The target is preprotein translocase subunit SecB from Listeriaceae.

Target sequence: MESLELDLTIEQIRLTKVETNISVDKGSLSRKNEIEFSLGKGENNILLVTDKESIYDADTDNTLLYLEVEATYLIDGEFSGIEELSGDSEVRTHLTEPVLEQASLIVGFLTEKIFLSPMIVPPVELAVMEARIEKYLEEQGIENNRN

Starting binder: SLTPAEKIALIRELAEEAREEEEEEVEVEADDDDGVRVRVERVVTAKVTAGGDEFEFEYLRITIEQPLPV

Computed backbone of the complex, before any changes:
């Protein structure tokens, strides 16, 4: 699909929640991101893009750091909505990049201040992760019929 | 009609409701040998009328889990 150039204005990016727990045990750390697109389509299109991010100890399920970062977009012109987001990885990546970059910076800052040891965790590369899973599914013989 | 701020607040409320709603359509869900897991979910919740405005609320969620190399 040849995408129309979206006329996007970022109204704000907010850190909306932070929770931390100090752990004395070293374990295998894992990262979880819940990335949400919440769209009000109408005369004016308003999109909220939220990254809910956890760093947790996979052995104990103990969450060391949780944060939420939200971007608000005003979208001018025609936008087909979630159908465009579901069908276009480049659009998804473009819309999520600001919150994911901010979340990565906030993780570095908070881990330095709270744990006295900064964790340099790069922003999630959404399109890369999606492509990696699609390739894995194809290798397992599961059809993923995307065009 | 609602101001932009009022629309944003309403969208946030609808998103909270959407997180708890019934069946979601899962487009992709898998994990690989390295422990990376991706799930893509879609929820379309309804047309909404508020303050004389009518708009359609739509919601998409992507979940990614991955080990950290720390």

Every structure here, and every verdict on whether binding rises, falls or holds, is computed rather than measured.

## Step 1: Positions 12, 59 and 66

Problem: Does R12->K/Y59->K/Q66->F in the binder enhance predicted binding?

Solution: No, predicted binding falls, and the start remains the working design. In the binder's helix, K12 keeps arginine's salt bridge to target E70. On its edge strand, K59 loses tyrosine's hydrogen bond to target E36, while F66 adds packing on target V124. The lost bond may matter, but no change is tested alone.

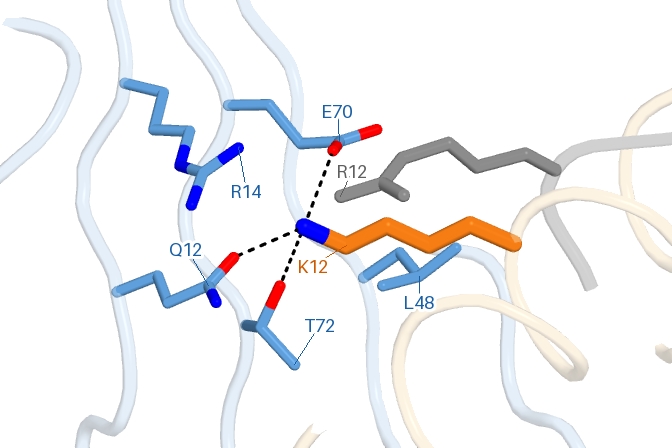
R12->K near target R14, L48, E70 and T72, with the old side chain gray, the new one orange and target residues blue. In every panel, a dashed line is a polar contact in that particular model; the text goes by what most predictions agree on, which may be fewer bonds.

## Step 2: Positions 38 and 66

Problem: After V38->L/Q66->I, does computed binding go down?

Solution: No, it is predicted to stay level, so neither change is kept. Binder L38 still rests on target helix residue I133, exchanging M129 for E130. Binder I66 stops packing on target R31 but keeps their backbone hydrogen bond, which needs no particular side chain.

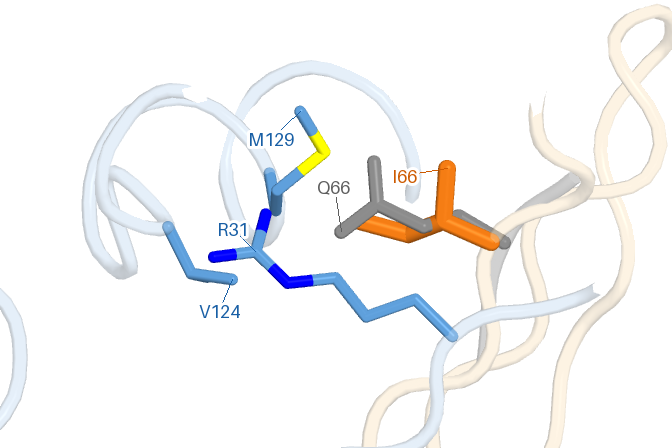
Q66->I near target R31, V124 and M129.

## Step 3: Positions 8, 64 and 65

Problem: Does I8->V/I64->V/E65->F weaken or strengthen the binder's modelled grip?

Solution: Neither, in the prediction, and the working design stands. Binder V8 keeps target I46 and trades T72 for L48, while V64 moves from target L126 and M129 to V124. Both smaller side chains thus find hydrophobic partners. Binder F65 lies against target K32, as glutamate did.

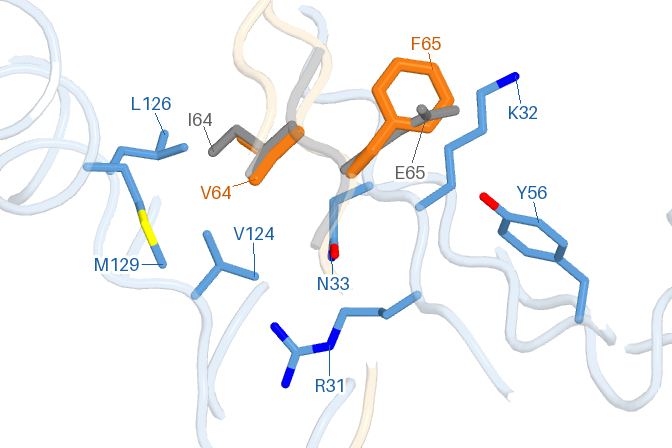
I64->V/E65->F near target K32, V124, L126 and M129.

## Step 4: Positions 10 and 60

Problem: Is L10->A/L60->A predicted to give tighter binding, and so worth synthesizing?

Solution: Probably not; predicted binding is about the same, and the pair is dropped. Binder position 10 has no lasting target contact either way. Binder A60 loses target I82 but retains its packing and backbone bond with F37, so leucine's full length seems dispensable.

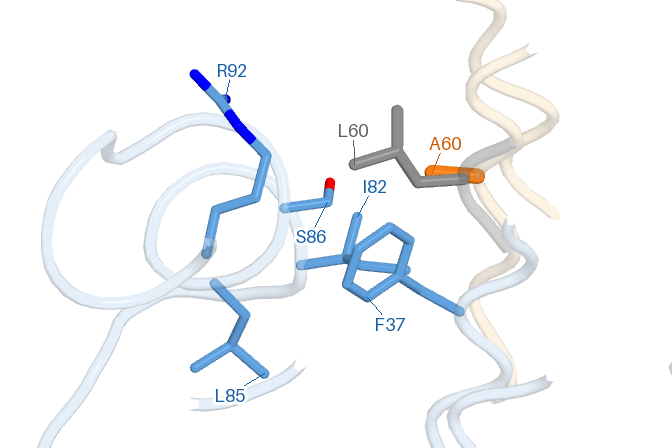
L60->A near target F37 and I82.

## Step 5: Positions 55 and 66

Problem: Does F55->Y/Q66->R improve recognition of the target?

Solution: No, modelled recognition is essentially unaffected, and nothing carries forward. Binder Y55 gives up packing on target G40 and only grazes K41. Binder R66 brings positive charge close to target R31, yet their backbone bond survives.

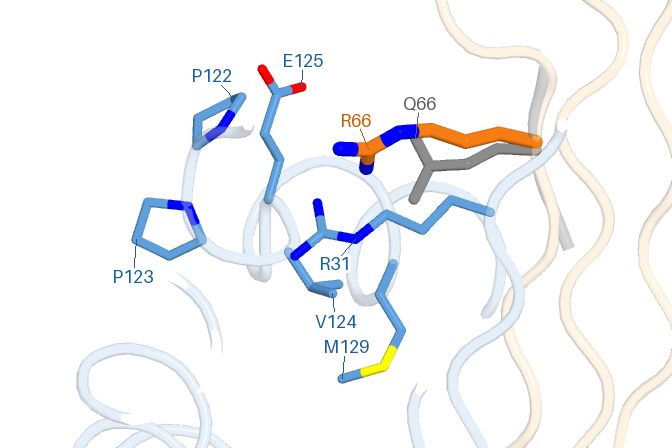
Q66->R near target R31 and V124.

## Step 6: Positions 28, 58 and 66

Problem: How does V28->P/E58->T/Q66->R compare with the working design?

Solution: It probably matches it and is set aside. Binder P28 loses only glancing contacts, and R66 adds a hydrogen bond to target N33. Binder T58 forfeits the salt bridge to target K41 and a hydrogen bond to I82's backbone, but still pairs with L39 and packs on I82. That salt bridge appears expendable.

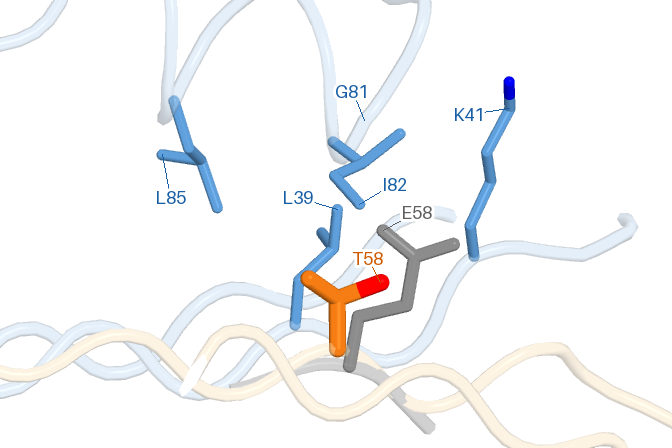
E58->T near target L39, K41 and I82.

## Step 7: Positions 11, 12 and 63

Problem: Is I11->Y/R12->L/T63->Q expected to enhance binding?

Solution: No, predicted binding drops sharply, and the variant is discarded. Binder I11 nestles among target S38, G40, I46 and L48; the bulkier tyrosine keeps only G40 and I46. Binder L12 cannot form the salt bridge to target E70, and Q63 leaves target K32 while hydrogen bonding to E34. A poorer fit of the helix against the target's sheet is a plausible cause.

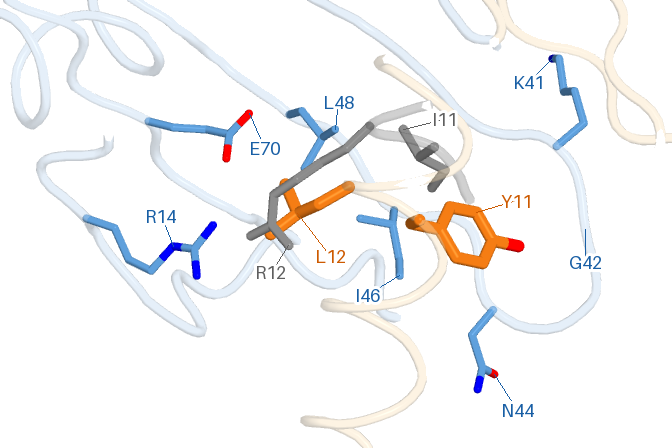
I11->Y/R12->L near target I46, L48 and E70.

## Step 8: Positions 64 and 66

Problem: Does computed binding decline after I64->Y/Q66->S?

Solution: No, the prediction stays level, and the working design is unchanged. Binder Y64 retains target L126 and M129, adds I35 and hydrogen bonds to E130. Binder S66 keeps only its backbone bond to target R31. There is apparently room for a ring at 64, without a net benefit here.

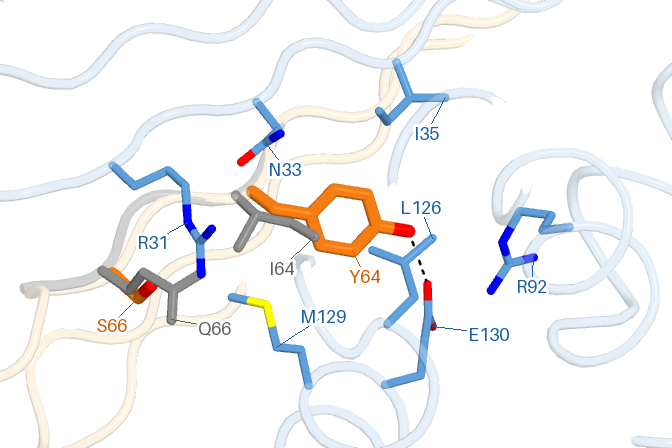
I64->Y/Q66->S near target R31, I35, L126, M129 and E130.

## Step 9: Positions 15 and 60

Problem: Is A15->L/L60->F expected to loosen or tighten the grip?

Solution: It loosens the predicted grip greatly, so both are rejected. Binder A15 only brushes target S38, whereas leucine presses on it, and the binder's I11 and R12 lose packing. Binder F60 keeps target F37 and I82 and adds S86. The larger residue at 15 may push the helix out of place, though F60 could contribute.

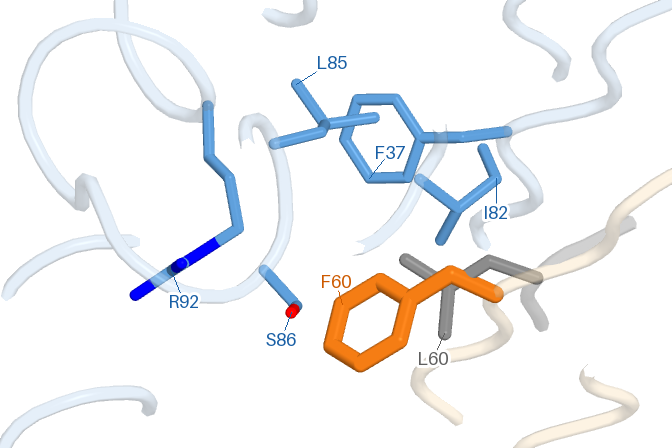
L60->F near target F37, I82 and S86.

## Step 10: Positions 12, 28 and 64

Problem: Is R12->L/V28->H/I64->N worth making, judged by its predicted binding?

Solution: No, it is predicted to bind far worse and is dropped. No reliable bound arrangement emerges, so new contacts cannot be read. Binder L12 removes the charge that paired with target E70, H28 replaces a marginal contact, and N64 puts a polar group where isoleucine met target L126 and M129. Their shares of the loss are unknown.

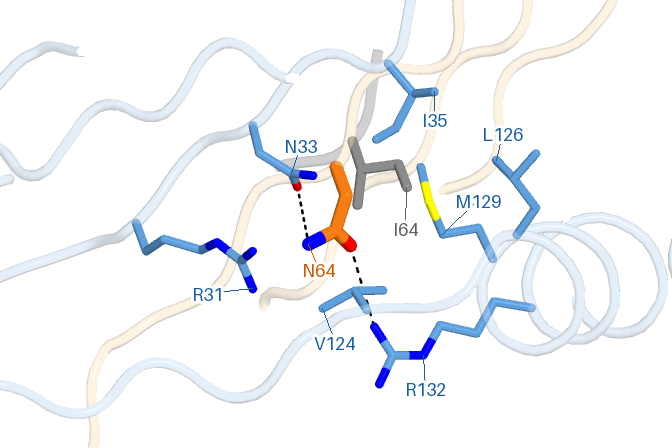
I64->N near target N33, L126 and M129.

## Step 11: Positions 4, 19 and 58

Problem: Does P4->R/R19->S/E58->S improve recognition?

Solution: Yes, predicted recognition improves, and this becomes the working design. Near the start of the binder's helix, proline only skims target I46, while R4 forms a salt bridge with target E11 and packs on L74. Binder S19 gives up a salt bridge to target E36 but removes a like charge beside K52. Binder S58 loses the target K41 salt bridge while keeping L39 and I82. The new charge pair is a plausible source of the gain, but it is not isolated.

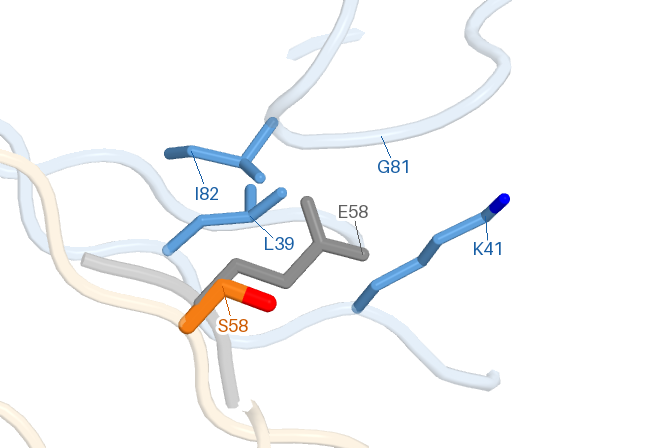
E58->S near target L39, K41 and I82.

## Step 12: Positions 56 and 57

Problem: How does E56->D/F57->H measure up to the new working design?

Solution: It probably performs about equally and is not adopted. Binder D56 preserves the negative charge and the backbone bond to target K41. Binder H57 turns a faint contact with target S38 into a hydrogen bond, without evident reward.

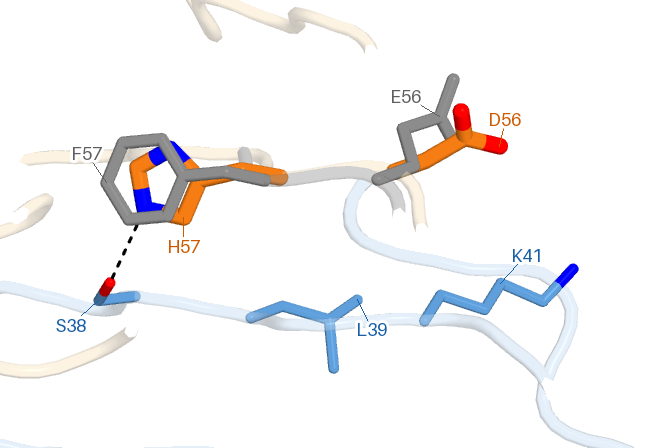
E56->D/F57->H near target S38, L39 and K41.

## Step 13: Positions 15, 29 and 67

Problem: Does A15->L/E29->L/P67->M enhance predicted binding?

Solution: No, computed binding is much weaker, and the working design stays. Binder L15 now packs on target E36, while positions 29 and 67 have little target contact before or after. The contacts do not explain so large a loss, but A15->L also appears in step 9, suggesting limited room there.

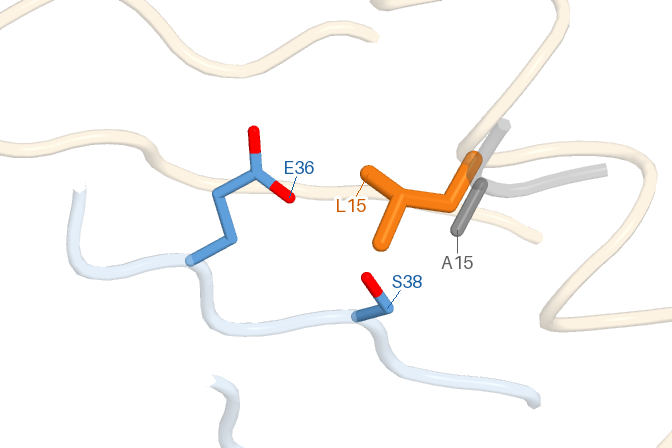
A15->L near target E36 and S38.

## Step 14: Positions 53 and 68

Problem: With D53->P/L68->A, does modelled binding go down?

Solution: Yes, it is predicted to fall, so neither is kept. Just beyond the edge strand, binder L68 packs on target L29, S30, R31 and I55. Alanine loses R31, I55 and the backbone bond to L29, which may loosen this end. Binder P53 makes only a faint new contact with target E43, though proline could also strain the strand.

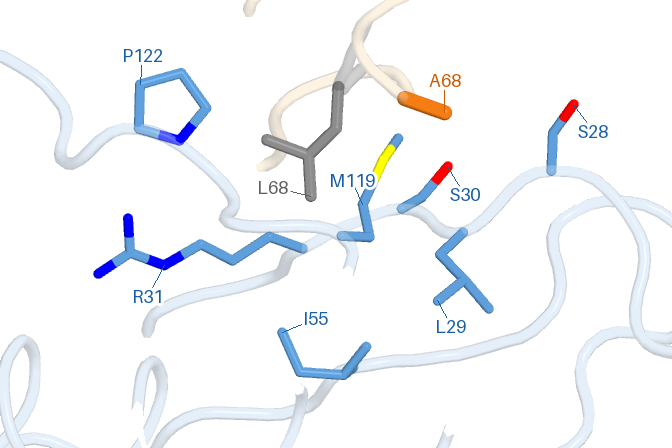
L68->A near target L29, S30, R31 and I55.

## Step 15: Positions 60, 62 and 68

Problem: Is L60->S/I62->M/L68->N predicted to weaken or strengthen the grip?

Solution: It weakens the modelled grip severely and is discarded. Binder S60 stops packing on target F37, M62 shifts from target I133 to F37 and R92, and N68 retains packing only on target S30. Backbone bonds at 60 and 62 persist, so the trouble may be polar side chains replacing leucines on hydrophobic patches.

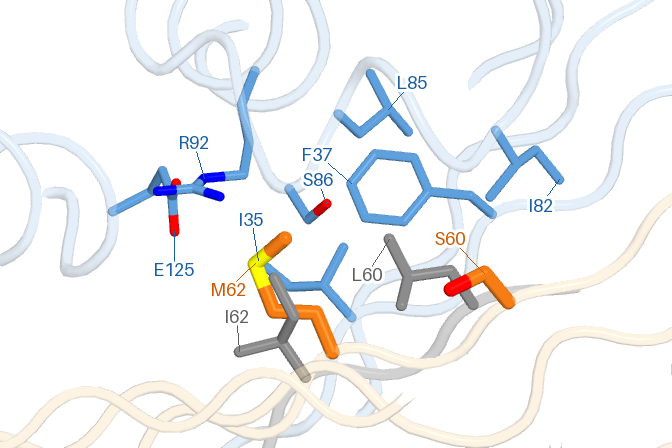
L60->S/I62->M near target I35, F37, I82 and R92.

## Step 16: Positions 7 and 64

Problem: Is K7->L/I64->F expected to form a tighter complex, and so worth synthesizing?

Solution: Probably not; predicted binding looks unchanged, and the pair is left out. Binder L7 keeps target I46 but loses a hydrogen bond to N44's backbone. Binder F64 keeps target M129 and adds V124, again suggesting that this site accepts hydrophobic side chains of varied size.

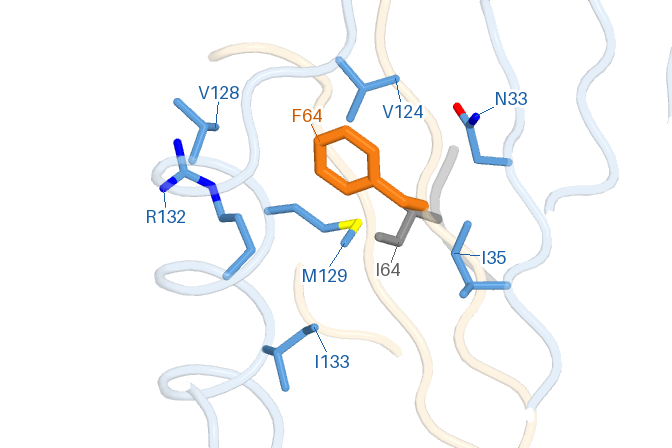
I64->F near target N33, V124 and M129.

## Step 17: Positions 28 and 42

Problem: Does V28->I/R42->E give better recognition?

Solution: No, predicted recognition is much the same, and the working design holds. Binder I28 slides along the target helix from Y136 to I133 and L137, swapping one hydrophobic contact for a similar one. Binder loop position 42 goes from no steady contact to merely grazing target I82 and S86.

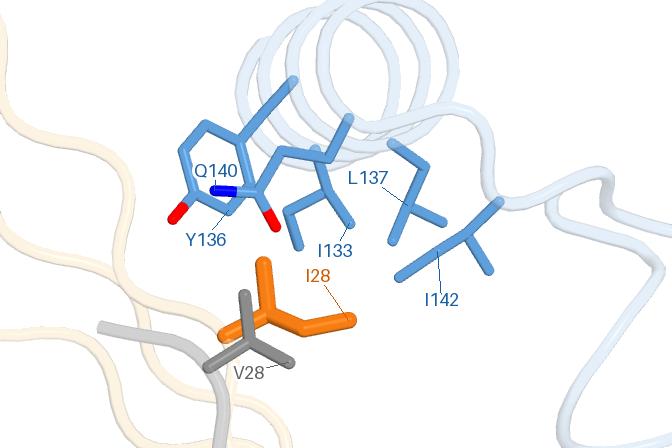
V28->I near target I133, Y136 and L137.

## Step 18: Positions 31 and 40

Problem: How does D31->E/V40->K compare with the working design?

Solution: It probably outperforms it, and both changes carry forward. Binder K40 leaves valine's partner, target L137, and hydrogen bonds to the backbone of S86, despite the like charge of R92 nearby. Binder E31 only brushes target Y136, but its neighbors A30 and D32 regain packing on target L137 and Y136. Either the new bond or this reseating could help.

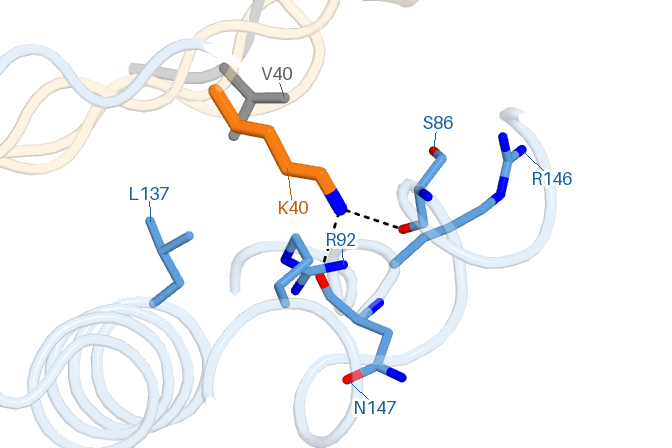
V40->K near target S86, R92 and L137.

## Step 19: Positions 56 and 61

Problem: Does E56->N/R61->E enhance computed binding?

Solution: No, predicted binding falls steeply, no dependable complex emerges, and the changes are rejected. Binder E56 pairs through its backbone with target K41, which asparagine could in principle also do. Binder R61 lies against target E36, so glutamate there may be repelled, though this remains an inference.

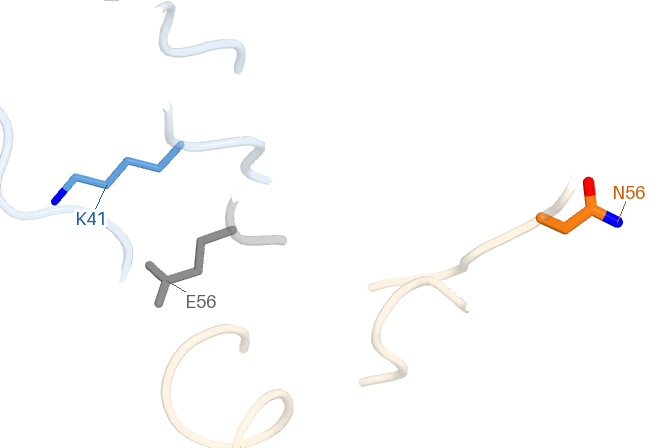
E56->N near target K41, with the variant laid onto the earlier design's pose.

## What the target wants

The best design carries P4->R/R19->S/D31->E/V40->K/E58->S from steps 11 and 18, and is predicted to bind far better than the start.

Final binder: SLTRAEKIALIRELAEEASEEEEEEVEVEAEDDDGVRVRKERVVTAKVTAGGDEFEFSYLRITIEQPLPV

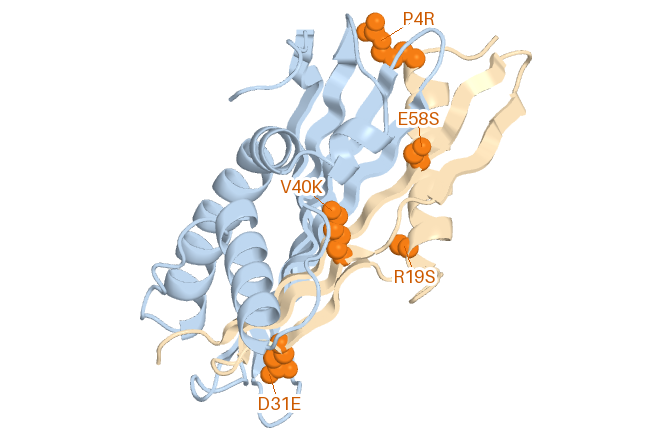
The final complex, with the target pale blue, the binder pale orange and side chains that differ from the start as orange spheres.

The predictions favor a binder strand that extends the target's sheet, with positions 56, 58, 60, 62, 64, 66 and 68 bonding to the backbone from target K41 to L29. They favor nonpolar side chains at 60 and 62, a hydrophobic or aromatic one at 64, and leucine at 68. Serine suffices at 58, and 66 tolerates variety.

On the binder's helix, they favor I11 against target I46 and L48, arginines at 4 and 12 facing target E11 and E70, and a small residue at 15. Elsewhere, binder K40 reaches target S86, V38 covers target M129 and I133, and D32 and D34 pair with target R132, although these aspartates are never varied.

The predictions argue against bulk at 11 or 15, loss of R12 or Y59, small polar residues at 60 or 64, loss of L68, and negative charge at 61 beside target E36. Each caution comes from combined changes, so none is established for a single position.